Fitting a minibinder to an excisionase family protein from Vogesella

A patch of oily side chains bordered by polar and charged groups poses a chemical problem: a binder has to cover the hydrocarbon without stranding the groups that would rather stay in water. Such a patch, formed by helices and loops, is the site here on a DNA binding domain-containing protein of the excisionase family from Vogesella.

The target sequence, possibly one domain of the protein: MSEQEFVTTRQAAEVIGVSYTTIQRMVEQGLLKAWKTTGGHRRISRASLNAYITGKASRKLRSQLLVYHVEKQEEKRQQLAQMLEAWKLPLQVRAFNDGISALVAIGQERPDVLIIDLLMPGVSAFDLLQLLQQPEHPLEGIDIVLTSDMDNDMVQQWASLPANVVFYGYPLPQQQMQGYFQAKAQML

The starting binder, 63 residues long: SALIRALLFAYSFAKFTGNTELFEAVEEYIDSDEIYIDEDGKEKTKKELYELKKKELEELKKQ

Backbone model:
Amino acid sequence: MSEQEFVTTRQAAEVIGVSYTTIQRMVEQGLLKAWKTTGGHRRISRASLNAYITGKASRKLRSQLLVYHVEKQEEKRQQLAQMLEAWKLPLQVRAFNDGISALVAIGQERPDVLIIDLLMPGVSAFDLLQLLQQPEHPLEGIDIVLTSDMDNDMVQQWASLPANVVFYGYPLPQQQMQGYFQAKAQML
Amino acid sequence: SALIRALLFAYSFAKFTGNTELFEAVEEYIDSDEIYIDEDGKEKTKKELYELKKKELEELKKQ
């Protein structure tokens, strides 16, 4: 009756490319949702399988760190791109000149790192920081690099930023940033 | 789909920040032909999903 909304354990194993035993372990760990028939056969929720595949495929297929850079000023976009390229790290960089287009792109494909100016057009820094403090916010799992020309005293009011957020003031500290991206790339 | 993910992200952003600019911008990308299966197993078009989330945001503003 609900066969269209589920798959068998064998089908799930074939789709994911793992053993039958691995599927059973994933169900026991709560990574896949399942139930048993009266005949003892396990039914795997198709929705949970699709969610797992979408999350895993998005993350496991990348051999390069996906980096989004949001910056209105073309010169600053070019400067950062040249810095990143010079480090010869496995980075794929996409640059955006406004916050709305960047946020749409984040919704479509989540980057590993988001580099964004505190004064970005279209979305205020206040909105971003307010969002980051929410439980289960939509930027969860993205490491954030905030950049700014702002006075250091103003930056101090954000000293309690979440652990996945770092701040770099201009002129950008090339050596520190290189170390940051080297560490993130090693986590691939 | 990528567009469904963008729509749901824009909804969450508007819900938590009160800034609906992103959600309004996503409307330009809506294609009424694509079908989305919700958590209840019911079929919806992208347009139906967008309108549902739009109503939810409007109800939040009345509070």
């Amino acid at each position: 009756m609900s066969e269209q909304e589920f798959v068998t354990t064998r089908q799930a194993a074939e789709v994911i490319g793992v053993s039958y035993t691995t599927i059973q372990r994933m169900v026991e760990q709560g990574l896949l949702k399942a139930w048993k028939t009266t005949g003892g056969h396990r039914r795997i929720s198709r929705a949970s399988l699709n969610a797992y595949i979408t999350g895993k495929a998005s993350r496991k297929l990348r051999s390069q760190l996906l980096v989004y850079h949001v910056e209105k000023q073309e010169e600053k976009r070019q400067q950062l791109a040249q810095m990143l390229e010079a480090w010869k790290l496995p980075l794929q960089v996409r640059a955006f000149n406004d916050g709305i287009s960047a946020l749409v792109a984040i919704g479509q494909e989540r980057p590993d790192v988001l580099i964004i100016d505190l004064l970005m057009p279209g979305v205020s820094a206040f909105d971003l920081l307010q969002l980051l403090q929410q439980p289960e916010h939509p930027l969860e799992g993205i490491d954030i690099v905030l950049t700014s020309d702002m006075d250091n005293d103003m930056v101090q009011q954000w000293a309690s930023l979440p652990a996945n957020v770092v701040f770099y003031g201009y002129p950008l500290p090339q050596q520190q940033m290189q170390g940051y991206f080297q560490a993130k790339a090693q986590m691939l | 789909s990528a567009l469904i993910r963008a729509l749901l992200f824009a909804y969450s952003f508007a819900k938590f920040t009160g800034n609906t600019e992103l959600f309004e911008a996503v409307e330009e990308y809506i294609d009424s032909d694509e079908i989305y299966i919700d958590e209840d197993g019911k079929e919806k078009t992208k347009k139906e999903l967008y309108e549902l989330k739009k109503k939810e945001l409007e109800e939040l503003k009345k509070q």

All structures and effects on binding here are computed, not measured. Each design mutates the baseline, meaning the best binder so far.

What do F13W and A25V do together? The binder's Phe13, in its first helix, rests on the target's Leu103, Val123, Asp127 and Leu131, while Ala25, in the second, only grazes target Ile100.

Prediction: the modelled interface improves, and both mutations enter the baseline. Trp13 gives up Asp127 but reaches Pro138 and Leu139, and Val25 settles against Ile100. The binder shifts, and its Asn19 loses a hydrogen bond to Asp127. Broader nonpolar coverage plausibly outweighs that loss, though neither mutation can be credited alone.

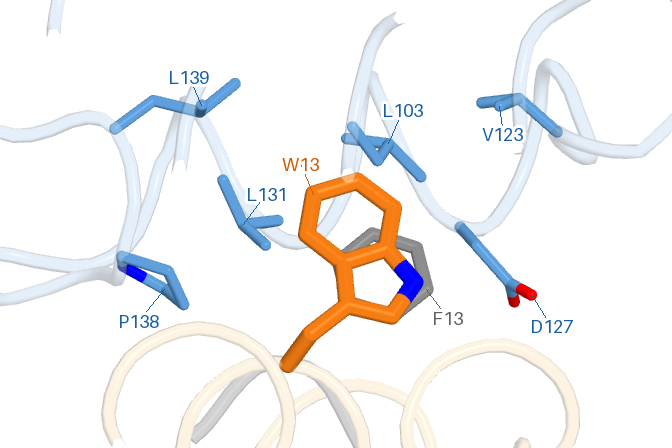
F13W with target Leu103, Val123, Asp127, Leu131, Pro138 and Leu139; old side chains are gray, new ones orange and target residues blue. Here and below, any dashes link polar atoms that lie close in one sampled model; the text follows the consensus of the predictions, so the two can differ.

How does the binder respond to A2Q with F9K? Both lie in the first helix, where Ala2 touches the target's Gln108 and Phe9 lies against Leu103, Ile106, Gly107, Pro138 and Leu139.

Prediction: affinity falls sharply, and the model finds no reliable placement for the binder. A charged lysine in such oily surroundings is the likelier cause, although the mutations are not separated.

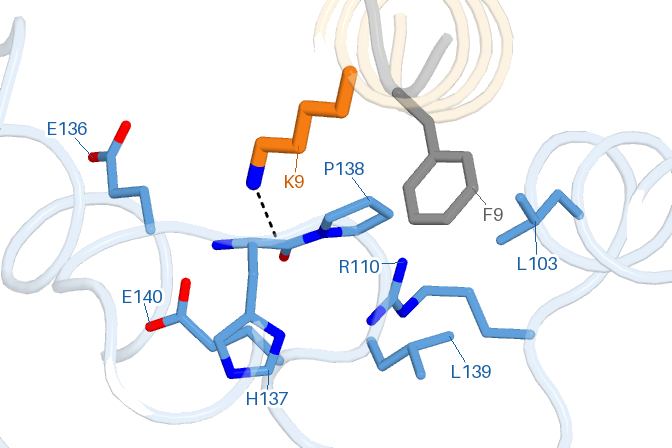
F9K with target residues including Leu103, Pro138 and Leu139.

What comes of F16I? The binder's Phe16 lies along a target loop, touching Gln134, Glu136, His137 and Pro138.

Prediction: the mutation is strongly deleterious, leaving the binding mode uncertain. Isoleucine is hydrophobic too, so the loop probably calls for the reach and flat face of a ring.

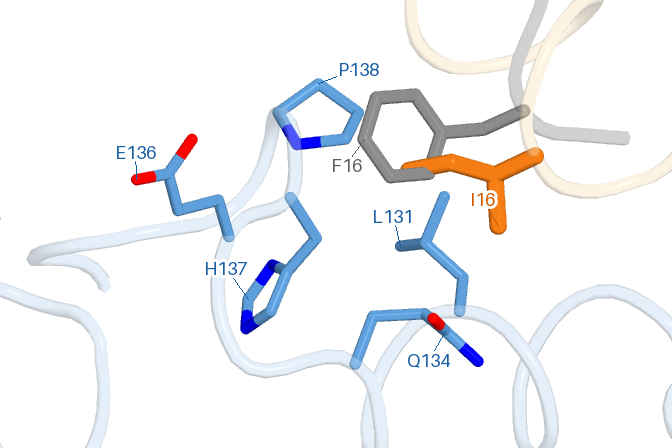
F16I with target Leu131, Gln134, Glu136, His137 and Pro138.

And W13I? The binder's Trp13 spans the target's Leu103, Val123, Leu131, Pro138 and Leu139.

Prediction: the modelled interface deteriorates severely, and no trustworthy complex emerges. Isoleucine is presumably too small to bridge the surface that the indole covers.

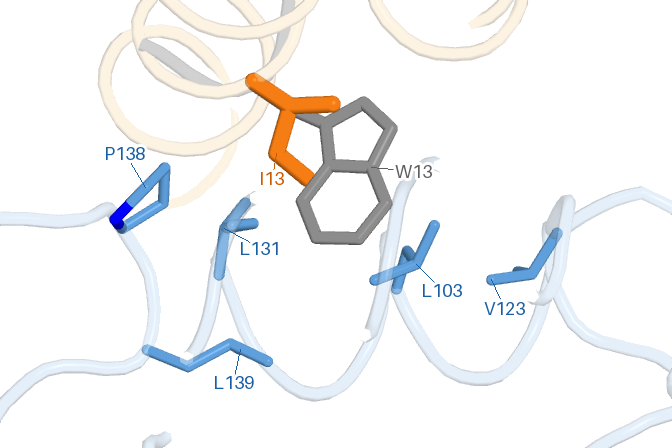
W13I, laid onto the earlier pose, with target Leu103, Val123, Leu131, Pro138 and Leu139.

What happens with A6L and I37V? The binder's Ala6 sits against target Gly107 and Gln108, with a backbone hydrogen bond to Gly107. Ile37, on a binder strand, has no lasting contact.

Prediction: affinity rises, and the pair is carried forward. Leu6 preserves the alanine's interactions and extends to target Val104, while Val37 stays off the interface. The binder moves, losing contacts at its Ala2 and Ser12. Leucine's added nonpolar contact is the natural explanation, but it is not tested alone.

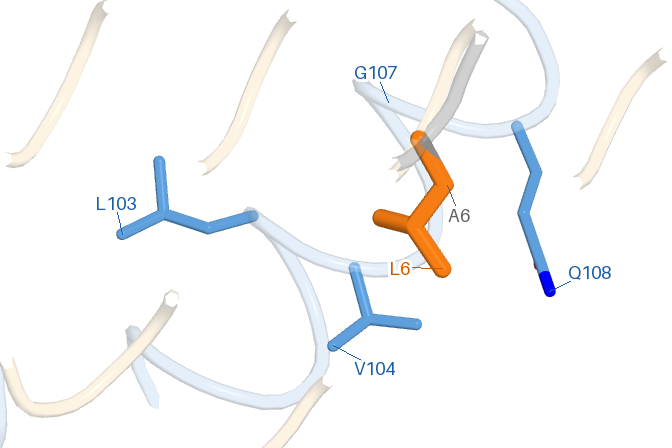
A6L, with the old binder laid onto the new pose, beside target Leu103, Val104, Gly107 and Gln108.

What is the effect of K46F? Lys46, in the binder's third helix, does not steadily touch the target.

Prediction: the design is superior by the score and becomes the baseline. Phe46 does not engage the target either. In the shifted pose, binder Ala2 regains Gln108 and binder Tyr29 leaves Val104. These contacts do not explain the gain.

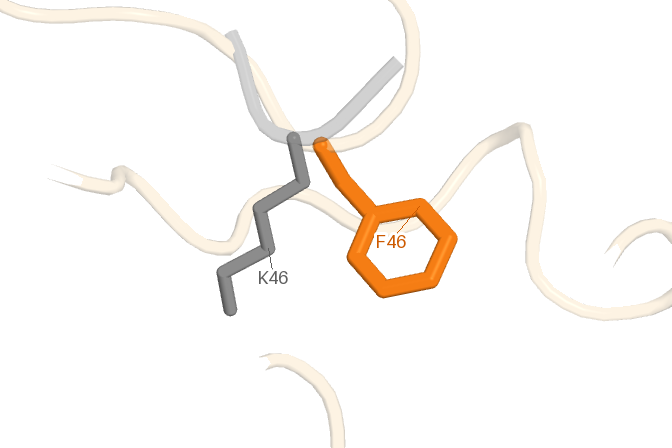
K46F, with the old binder laid onto the new pose and no target residue close enough to draw.

How does F9V fare? The binder's Phe9 still nestles among target Leu103, Ile106, Gly107, Pro138 and Leu139.

Prediction: affinity drops steeply, with no dependable pose. Valine keeps the nonpolar character but likely falls short of touching both the target's helix and its loop.

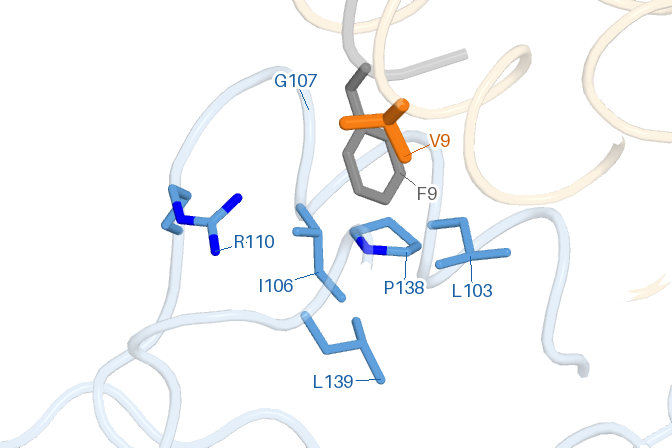
F9V with target Leu103, Ile106, Gly107, Arg110, Pro138 and Leu139.

What follows from R5D? Arg5, in the binder's first helix, hydrogen bonds to the backbone of target Gln108.

Prediction: this design is far inferior by the score. Asp5 makes no steady contact, and as the binder shifts, Trp13 loses target Pro138 and Phe16 loses His137. The missing hydrogen bond need not be the cause, since the new negative charge may be unwelcome near the target's Glu136.

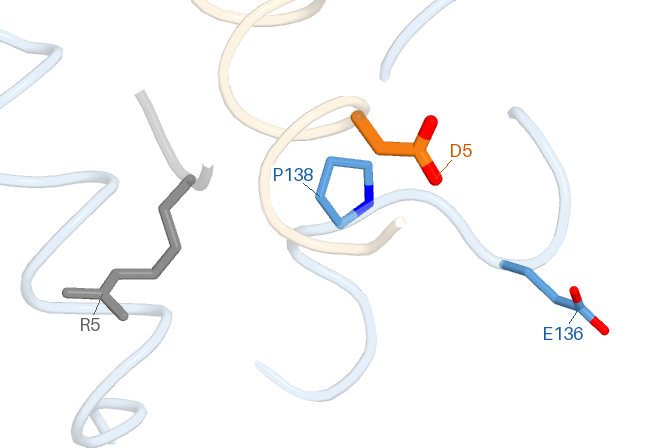
R5D, with the old binder laid onto the new pose, beside target Glu136 and Pro138.

Where do L3N and K44Y lead? The binder's Leu3 just brushes target Gln108, and Lys44, on its second strand, has no regular partner on the target.

Prediction: the pair is beneficial and joins the baseline. The pose shifts, yet Asn3 still only brushes Gln108 and Tyr44 gains no partner, so the contacts offer no clear reason.

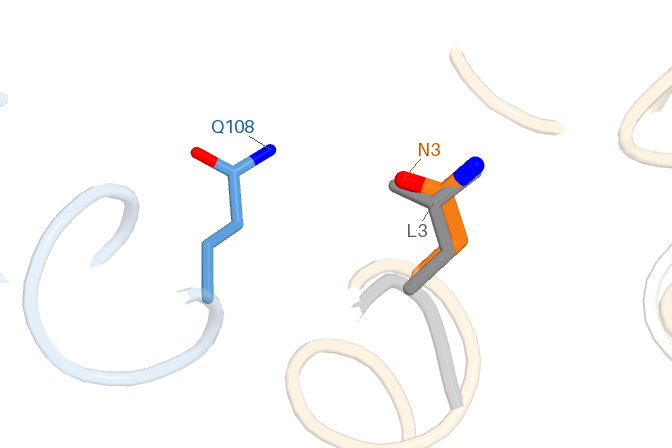
L3N, with the old binder laid onto the new pose, beside target Gln108.

What about R5Y with F9V? These replace the binder's hydrogen bond donor to the Gln108 backbone and its ring between the target's Leu103 and Pro138.

Prediction: the modelled interface deteriorates greatly, and the binder cannot be placed with confidence. F9V alone does the same on an earlier baseline, so tyrosine offers no rescue and its own effect is unknown.

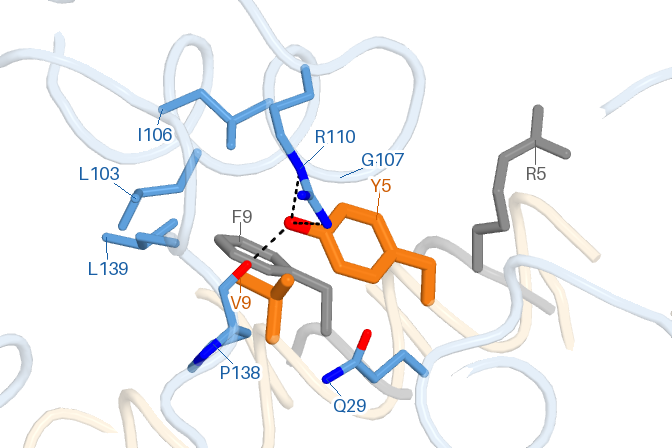
R5Y and F9V with target residues including Leu103, Ile106, Gly107, Pro138 and Leu139.

What does F9A do? It trims the binder's Phe9, which touches target Leu103, Ile106, Gly107, Pro138 and Leu139, to a methyl group.

Prediction: it is highly deleterious, again without a credible pose. Together with the lysine and valine designs, this suggests that the position needs both bulk and nonpolar character.

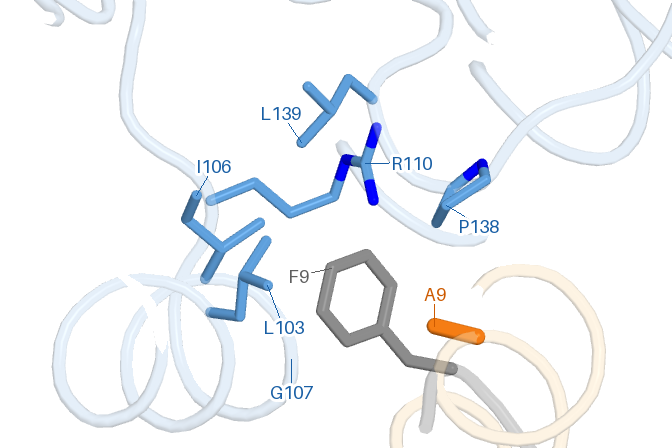
F9A with target Leu103, Ile106, Gly107, Arg110, Pro138 and Leu139.

How does E39W play out? Glu39 sits in a binder loop and has no persistent contact with the target.

Prediction: the mutation is neutral, and the baseline stands. Trp39 does reach the target's Tyr20, Ile23, Gln24 and Arg42, outside the main patch. Touching more surface is evidently not enough, perhaps because a loop holds the ring only loosely.

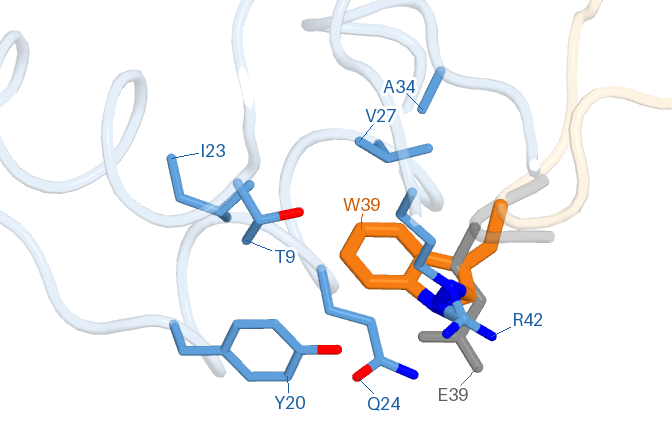
E39W with target residues including Tyr20, Ile23, Gln24 and Arg42.

What results from L8Q and D40E? Neither Leu8, in the binder's first helix, nor Asp40, in a loop, holds a contact with the target.

Prediction: affinity is about unchanged, and neither is kept. The pose shifts, Gln8 skims target Gln29 and Glu40 stays clear, consistent with both positions being peripheral.

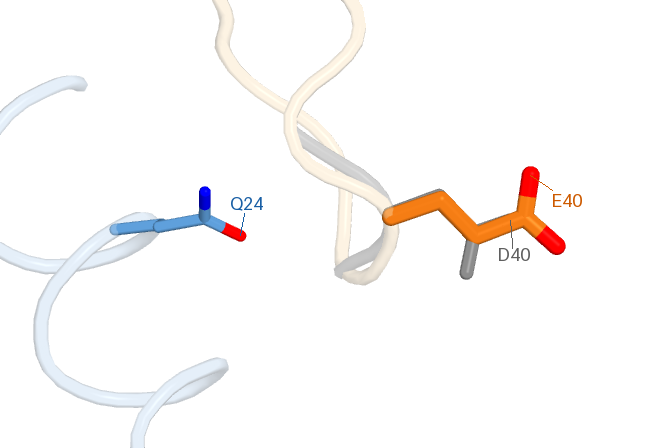
D40E, with the old binder laid onto the new pose, beside target Gln24.

What of A2K with T17V? The binder's Ala2 rests on target Gln108, and Thr17 lightly touches Asp127 and Leu131.

Prediction: the design is level with the baseline by the score and is set aside. Lys2 still meets Gln108, Val17 only skims Leu131, and binder Leu22 loses Val104. Both mutated positions seem to be tolerant edges of the interface.

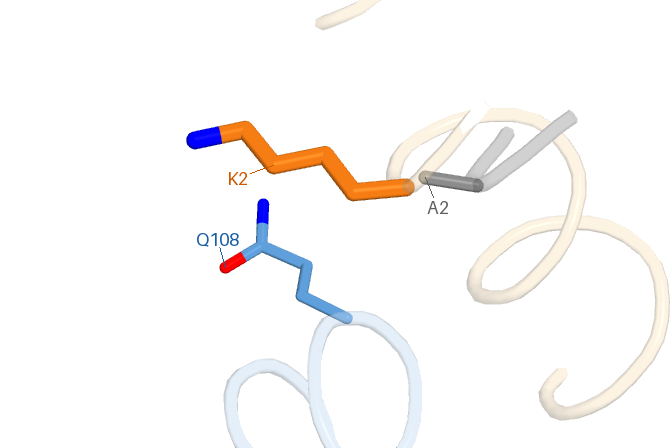
A2K with target Gln108.

How do R5N and E39D compare with the baseline? The binder's Arg5 hydrogen bonds to the backbone of target Gln108, while Glu39 has no steady partner.

Prediction: the modelled interface holds about even, so the baseline stays. Asn5 merely grazes target Gly107, and Asp39 makes no lasting contact. The arginine's hydrogen bond thus looks dispensable. Because asparagine resembles aspartate in size, charge becomes the likelier reason for the R5D result.

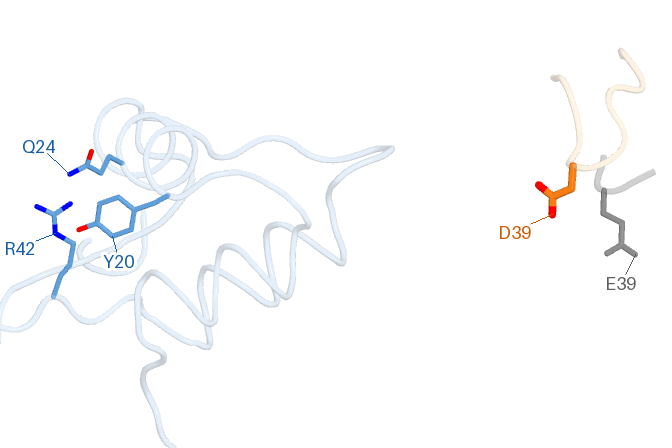
E39D with target Tyr20, Gln24 and Arg42.

What does W13K bring? The binder's Trp13 covers target Leu103, Val123, Leu131, Pro138 and Leu139.

Prediction: affinity falls drastically, and the model settles on no convincing arrangement. Lysine lacks the ring's breadth, and burying its charge here would probably be costly.

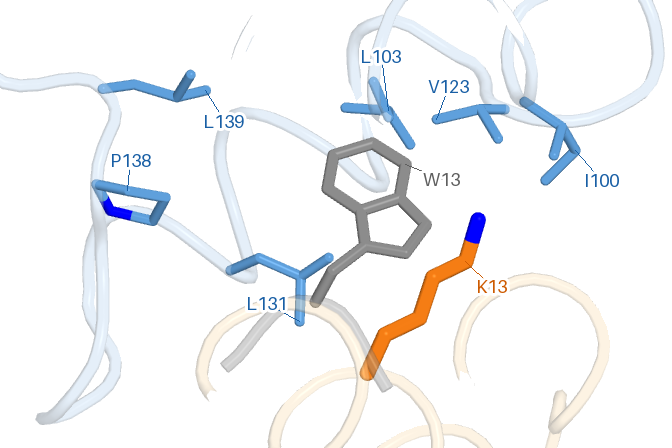
W13K with target Ile100, Leu103, Val123, Leu131, Pro138 and Leu139.

What happens with L22F and D38L? Leu22, in the binder's second helix, leans on target Leu103 and Val104, while Asp38, on a strand, is off the interface.

Prediction: the pair is deleterious and is dropped. Phe22 keeps the same partners and Leu38 finds none, but the binder shifts, bringing Val25 onto target Ile100 and taking Trp13 off Pro138. The larger ring may displace the binder, though D38L could contribute.

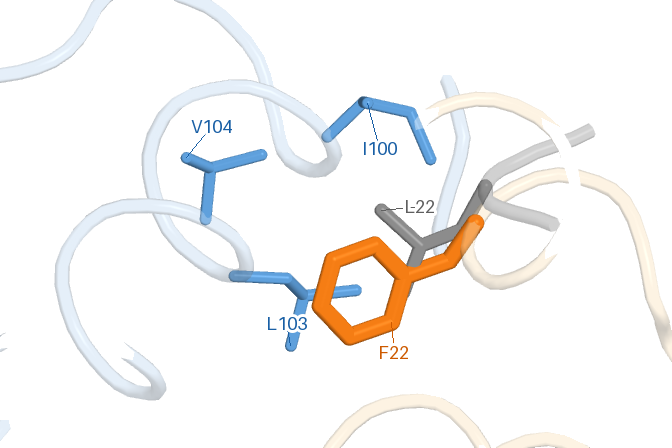
L22F with target Ile100, Leu103 and Val104.

The best design overall is the one completed by L3N and K44Y, which also carries A6L, F13W, A25V, I37V and K46F. It is far superior to the start by the score, and its interface is modelled with confidence.

Its sequence: SANIRLLLFAYSWAKFTGNTELFEVVEEYIDSDEIYVDEDGKEYTFKELYELKKKELEELKKQ

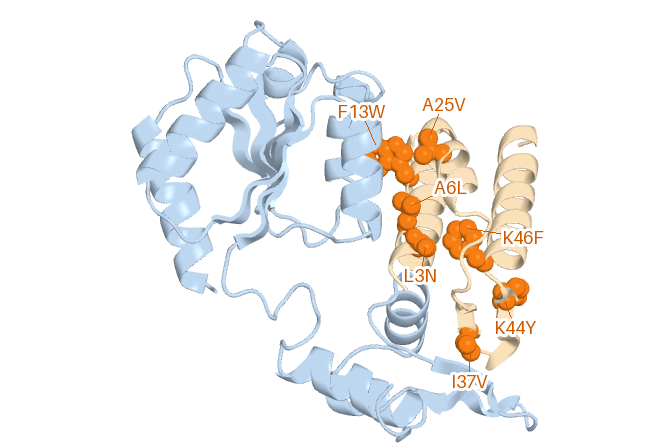
The final complex, with the target pale blue, the binder pale orange and side chains that differ from the start as orange spheres.

The predictions favor a binder that lays a row of aromatic rings along this site: Phe9 between the target's Leu103, Ile106 and Gly107 and its Pro138 and Leu139; Trp13 across Leu103, Val123, Leu131 and that same loop; and Phe16 against Gln134, Glu136, His137 and Pro138. Leucines at binder positions 6 and 22 suit the surface around target Val104, although that evidence comes from paired mutations. At the rim, binder Glu21 meets Ile100, Ala2 meets Gln108, and position 5 appears to accept arginine or asparagine.

The predictions disfavor smaller aliphatic side chains in place of any of those rings, lysine at 9 or 13, aspartate at 5 and possibly extra bulk at 22. Additional contact from the loop at binder position 39 brings no predicted gain.